# A nanobody interface with UPF0235 protein COU90_02235

The binder covers a mostly hydrophobic surface of the bacterial UPF0235 protein COU90_02235. The patch runs from the N-terminal strand, across the end of a helix, to a tryptophan near the C-terminus, and includes charged side chains.

Target sequence: MKVTVRVKPNAKHPGVVEHDDKSLDVSVHASPHEGEANKELIELLADYFEVSKSSIEIVGGHASRRKVVEISLWQKR

Starting nanobody: QLQLVESGGGLVQAGGSMRLSCAASRNVDILYAGWHRQAPGKQRELVAKIVGLLTDYADSVKGRFTISRDNTKNTVYLQMNSLKVEDTAVYYCAATLRHQTDIYWGQGTQVTVSS

Here is the predicted structure of the unmutated complex.
Amino acid sequence: MKVTVRVKPNAKHPGVVEHDDKSLDVSVHASPHEGEANKELIELLADYFEVSKSSIEIVGGHASRRKVVEISLWQKR
Amino acid sequence: QLQLVESGGGLVQAGGSMRLSCAASRNVDILYAGWHRQAPGKQRELVAKIVGLLTDYADSVKGRFTISRDNTKNTVYLQMNSLKVEDTAVYYCAATLRHQTDIYWGQGTQVTVSS
């Protein structure tokens, strides 16, 4: 399942919010550089969907706050 | 014990519509749900899945089928439009509860599409 994710770095309260347009806002504590935000994004999504980190893959926008993420539900369990 | 109960299956003409329902036997926190189907002589295949507001579909049903859920009723739906003979199968509801890894399955409902 591919979803659009908007990453909000430097957040005091990390978390995942779903929107009516079926996109996700993900607030991360990490700064936006050197892939730290991407690492925390994967951890937050894995926890939110209750899957392994290997089930979460950034497939587009690695250097962008707007990303496309592949989430493997029931395919890797 | 959780039970998933499917309803709404039956016989329909090609080009027709049908809605399947799947109700949980008790109030549960469903993390994700989906519909699978198995046609005669074929393996069971995922048709549609839903988690929160996010949905995904098999390519063969995109634009024709819609999965939805009613969180107030613990009910999952599959709206099937523009039905084809190749949609003929037993349809199974499936769910995974929050903080669990097991998949719960319904008993299945037959959908038969006649030309």

Numbering is sequential along each chain and follows no antibody scheme. All structures and binding outcomes are computed predictions, unconfirmed by measurement.

At the start, the binder's CDR1, CDR3 and framework surround target Trp74, CDR2 lies over target Met1 and Phe49, and CDR3 also engages target Glu50. Each variant is built on the incumbent, the best design so far. Residues belong to the binder unless marked as the target's.

## The Trp74 pocket and the CDR2 edge

Y32I replaces a CDR1 tyrosine that rests against target Leu73 and Trp74. The predicted binding call is a gain, and the variant becomes the incumbent. Ile32 keeps both partners, while Val51 leaves target Met1 and His99 loses a hydrogen bond to target Glu50. A compact aliphatic group may fit better, though the contacts do not explain the gain.

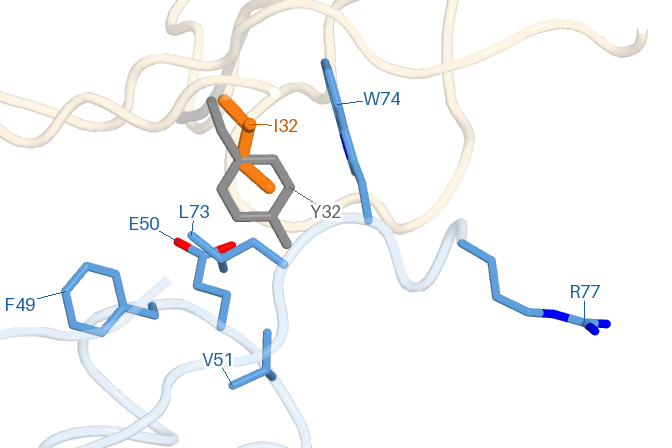
Y32I beside target Leu73 and Trp74, with the old side chain gray, the new one orange and target residues blue. Dashes in these pictures mark polar contacts in a single prediction; the text counts only contacts that most of the models share.

L53S changes a CDR2 leucine whose backbone hydrogen-bonds to target Glu18. The resulting binder is predicted to grip far less firmly than the incumbent. Ser53 still bonds to that glutamate, but no longer through its backbone, which suggests that main-chain geometry matters here.

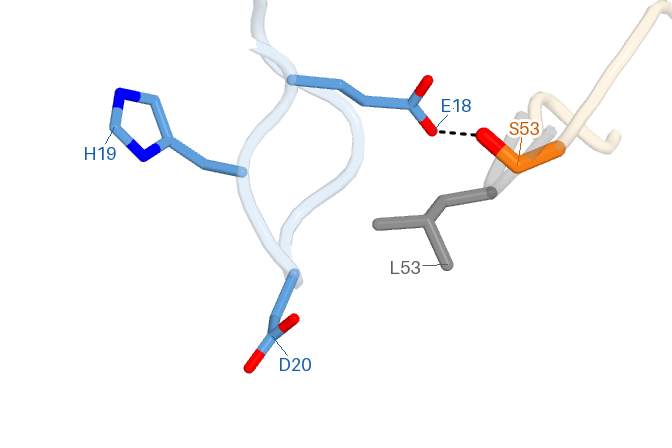
L53S near target Glu18, His19 and Asp20.

A94M enlarges a CDR3 alanine lying against target Trp74. With it present, the binder's hold is expected to loosen sharply. No reliable pose emerges, plausibly because methionine takes space the indole ring needs.

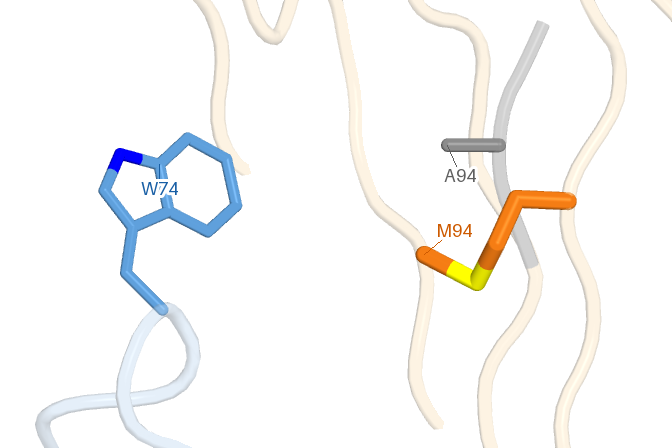
A94M beside target Trp74.

G52Y replaces a CDR2 glycine that only grazes target Glu18. The modelled complex appears more stable than the incumbent, and the change is kept. Tyr52 lies against target Tyr48 and Phe49 and hydrogen-bonds to the former's backbone. Val51 regains target Met1, and Arg98 settles against target Glu50. The ring probably helps by covering helix surface that glycine cannot reach.

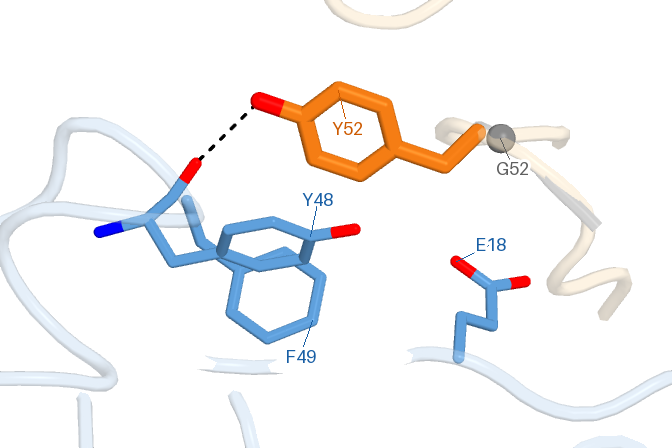
G52Y with target Glu18, Tyr48 and Phe49.

A33R alters a CDR1 alanine in marginal contact with target Trp74. The computed call is a large loss. The complex has no dependable pose, but a positive charge so near the hydrophobic pocket may be costly.

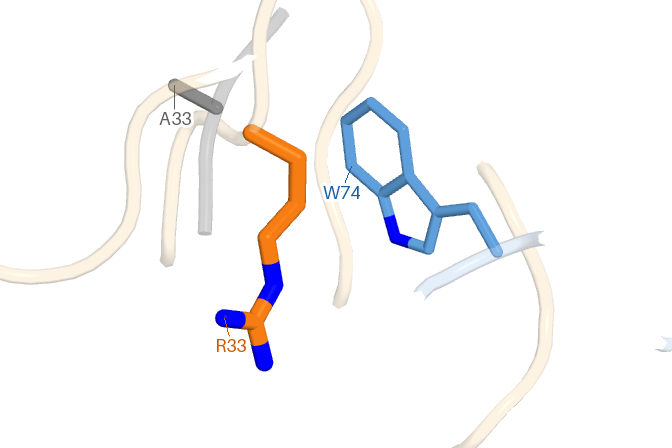
A33R near target Trp74, with the variant laid onto the earlier design's pose.

## Across the face, from Trp74 to Glu18

I32V/L53W/I103V changes Ile32, which touches target Leu73 and Trp74, Leu53 at target Glu18, and CDR3's Ile103 on target Trp74. The predicted grip is much weaker. Trp53 reaches target Lys22 and Leu24 but lacks the backbone bond to target Glu18. Val32 loses target Leu73, and Val103 scarcely reaches the target tryptophan. Either a looser pocket or a disturbed CDR2 could be responsible.

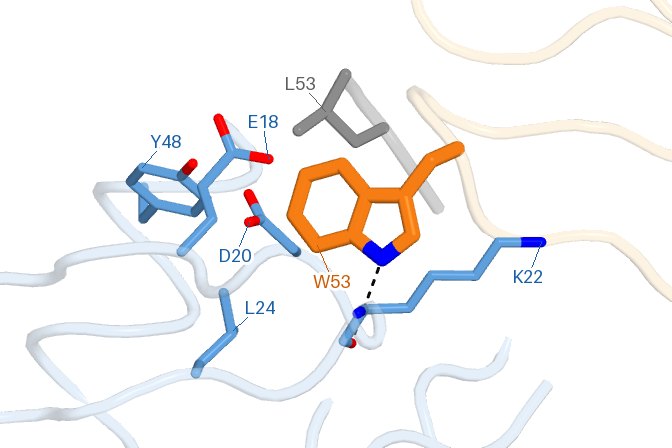
L53W among target Glu18, Lys22 and Leu24.

I32P/Y52N/D56E alters Ile32 in the pocket, Tyr52 on the target helix and CDR2's Asp56 against target Met1. The hold is expected to slacken greatly. No trustworthy pose results. Proline may distort CDR1 and asparagine lacks the aromatic ring, but their effects cannot be separated.

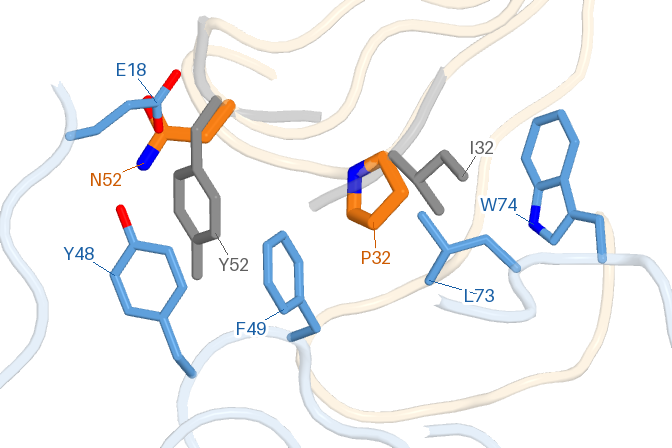
Y52N and I32P laid onto the earlier design's pose, with target Tyr48, Phe49, Leu73 and Trp74.

A33W/G34D/R98H replaces two CDR1 residues that skim target Trp74, along with the CDR3 arginine salt-bridged to target Glu50. The computed complex appears far less stable, and its arrangement is uncertain. A carboxylate near the pocket could contribute, as could exchanging arginine for a shorter, mostly neutral histidine.

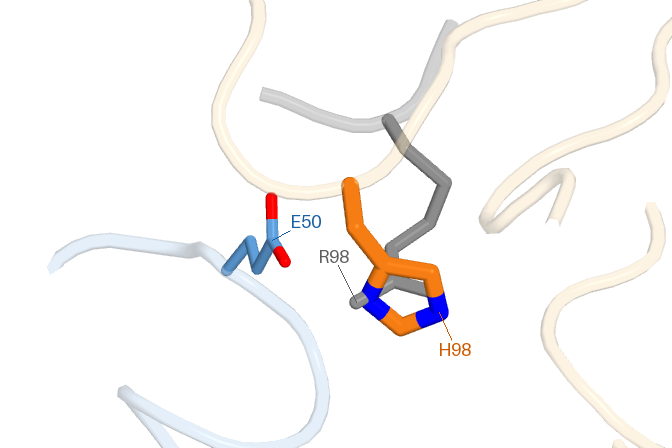
R98H beside target Glu50.

I32A/A33M/Y52N changes Ile32 on target Leu73 and Trp74, its neighbor Ala33, and Tyr52 on target Tyr48 and Phe49. The prediction is a large loss, with no well-defined pose. Removing hydrophobic surface from two loops at once is a plausible cause.

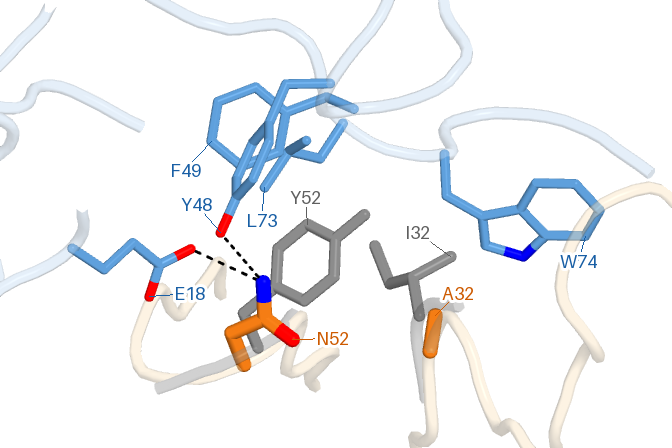
Y52N and I32A with target Tyr48, Phe49, Leu73 and Trp74.

## CDR2 between Leu73 and the helix

A33Y/K49L/L53N replaces Ala33 at the fringe of target Trp74, CDR2's Lys49, which hydrogen-bonds to the backbone of target Leu73, and Leu53 at target Glu18. This binder is predicted to grip more firmly, and all three changes carry forward. Leu49 nestles against target Leu73, Asn53 keeps the backbone bond to target Glu18, and Tyr33 hardly touches the target. Asp56 adds a hydrogen bond to the backbone of target Met1. Leucine may suit its nonpolar neighbor better than lysine does, although no change is tested alone.

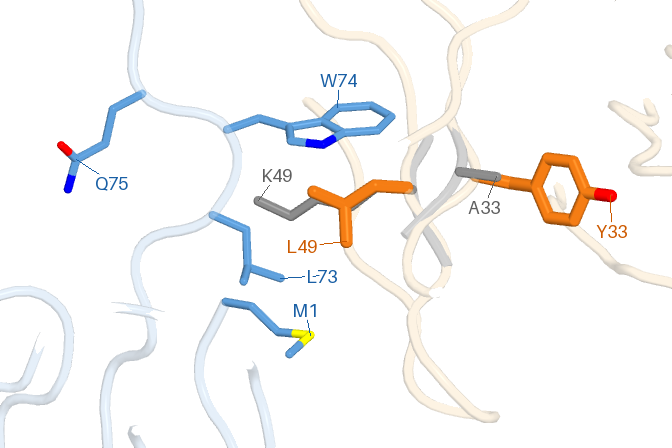
K49L and A33Y with target Met1, Leu73 and Trp74.

L49K/Y52N/N53L reverts the residues facing target Leu73 and Glu18 and replaces the tyrosine on the target helix. The modelled hold loosens markedly. Asn52 hydrogen-bonds to target Glu18 and Tyr48 but leaves target Phe49, and Val51 loses target Met1 and Leu73. Polar bonds seem a poor substitute for the ring's packing, though the reversions may share the cost.

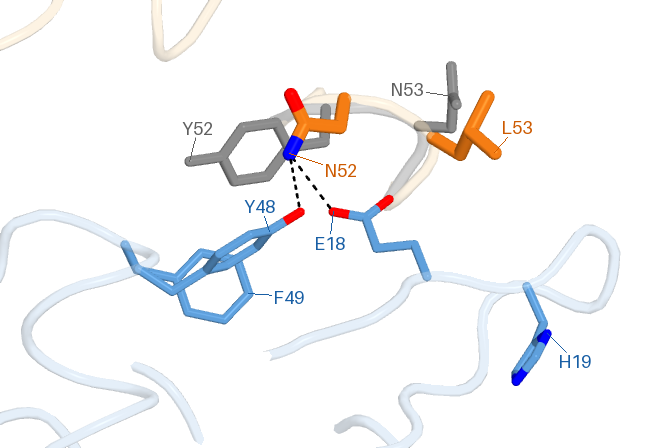
Y52N and N53L with target Glu18, Tyr48 and Phe49.

L49K/Y52G/H99G changes Leu49 on target Leu73, Tyr52 on the helix, and CDR3's His99, whose backbone bonds to target Glu50. The predicted complex appears much less stable and has no reliable pose. The glycines may both remove packing and make their loops too flexible.

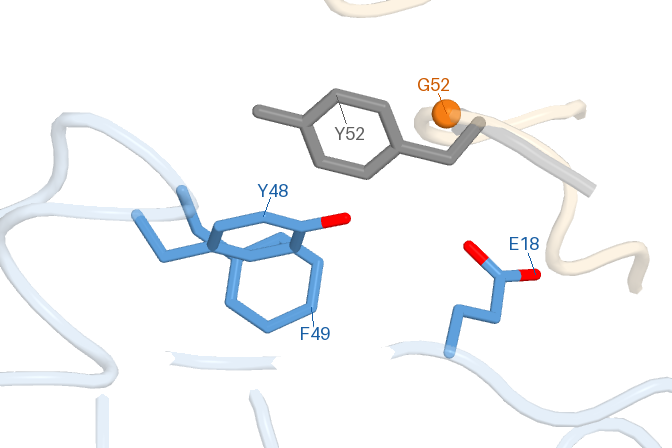
Y52G near target Glu18, Tyr48 and Phe49.

## CDR1 and the Glu50 rim

G34L adds a side chain where glycine just brushes target Trp74. The computed call is a heavy loss. Leu34 finds no consistent partner, while Ile32 loses its packing and Thr96 its hydrogen bond with that tryptophan. Bulk here probably deforms the pocket.

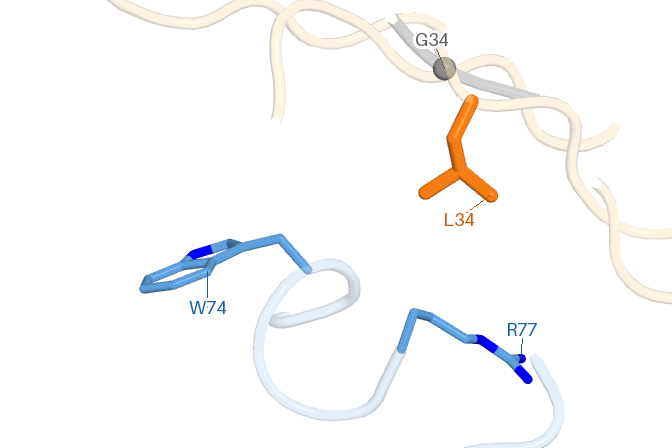
G34L near target Trp74 and Arg77.

L31W enlarges the CDR1 leucine resting on target Glu50. The binder is expected to grip far less firmly. Trp31 touches target Phe49 as well as Glu50, but Ile32 leaves target Leu73 and Arg98 no longer lies against the glutamate. The large ring may gain its place by displacing its neighbors.

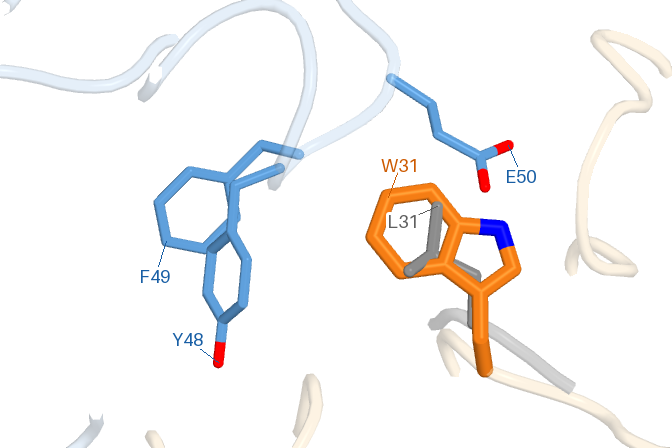
L31W with target Tyr48, Phe49 and Glu50.

L31Y/T55Q/R98Y replaces Leu31 and Arg98, both on target Glu50, and CDR2's Thr55, which hydrogen-bonds to target Lys22. The predicted hold weakens greatly. Tyr31 bonds to the backbone of target Phe49, but Gln55 and Tyr98 make only glancing contact, and Asn53 loses its bond to target Glu18. The missing salt bridge and hydrogen bonds likely outweigh the addition.

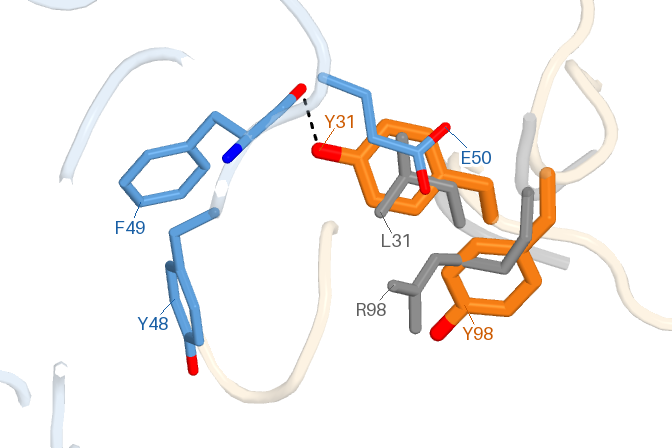
L31Y and R98Y with target Phe49 and Glu50.

H99N changes the histidine whose backbone bonds to target Glu50. The modelled complex appears about as stable as the incumbent, which stays in place. Asn99 makes the same bond, presumably because a main-chain contact depends little on which of these side chains is present.

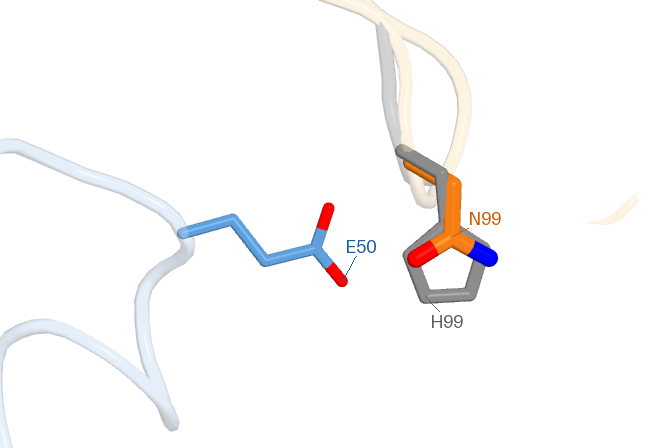
H99N beside target Glu50.

## The strand surface around Met1

G34Q/Y52H/L54V alters Gly34 near target Trp74, Tyr52 on the helix, and CDR2's Leu54, which spans target Met1, Val3, Glu18, Lys22 and Phe49. The predicted call is a large loss. The binder shifts: Val54 retains only target Met1 and Phe49, His52 loses target Phe49, and Ile32 and His36 leave target Trp74 as Leu49 and Asp56 meet it. Gln34 grazes the target's tail. Crowding at position 34 and shorter reach in CDR2 could both contribute.

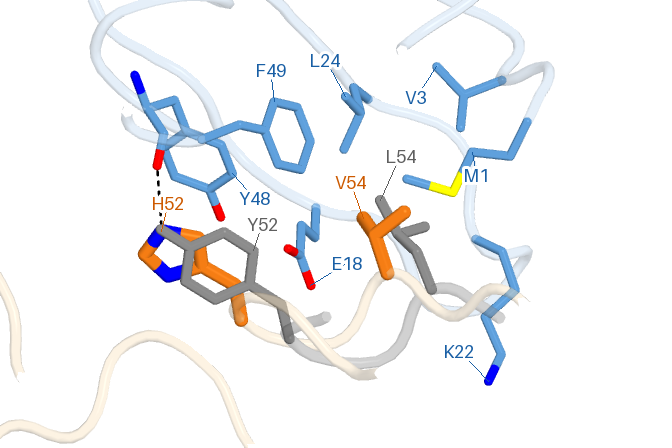
L54V and Y52H with target Met1, Val3, Lys22, Tyr48 and Phe49.

## The whole interface

The best design carries Y32I/A33Y/K49L/G52Y/L53N and is predicted to bind far better than the start, with a confidently modelled interface.

Final sequence: QLQLVESGGGLVQAGGSMRLSCAASRNVDILIYGWHRQAPGKQRELVALIVYNLTDYADSVKGRFTISRDNTKNTVYLQMNSLKVEDTAVYYCAATLRHQTDIYWGQGTQVTVSS

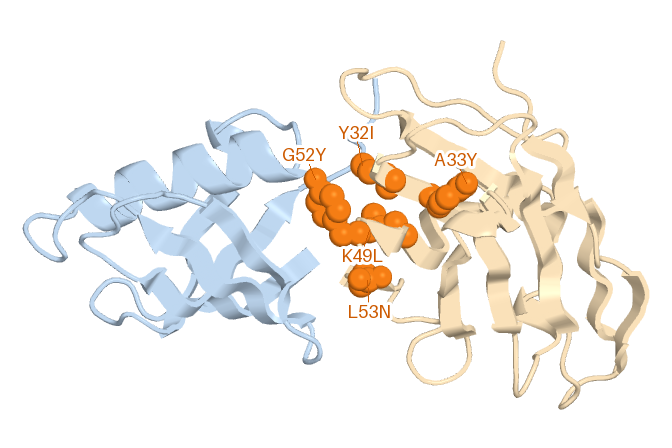
The final complex, with the target pale blue, the binder pale orange and side chains that differ from the start as orange spheres.

The predictions favor a snug pocket for target Trp74, lined by Ile32, framework His36 and Leu46, and Ile103. Thr96 supplies a hydrogen bond, and positions 34 and 94 stay small. In CDR2 they favor aliphatic residues at 49, 51 and 54 to cover target Leu73, Met1 and Phe49, with tyrosine at 52 against the helix. The favored polar contacts join Arg98 to target Glu50, Thr55 to target Lys22, Asp56 to the backbone of target Met1, and the backbones of 53 and 99 to target Glu18 and Glu50, respectively.

The predictions disfavor bulk at 34 or 94, tryptophan at 31, serine at 53, and arginine at 33, where tyrosine is accommodated. Every variant that gives up Tyr52 or Arg98 also fares badly, though always alongside other changes.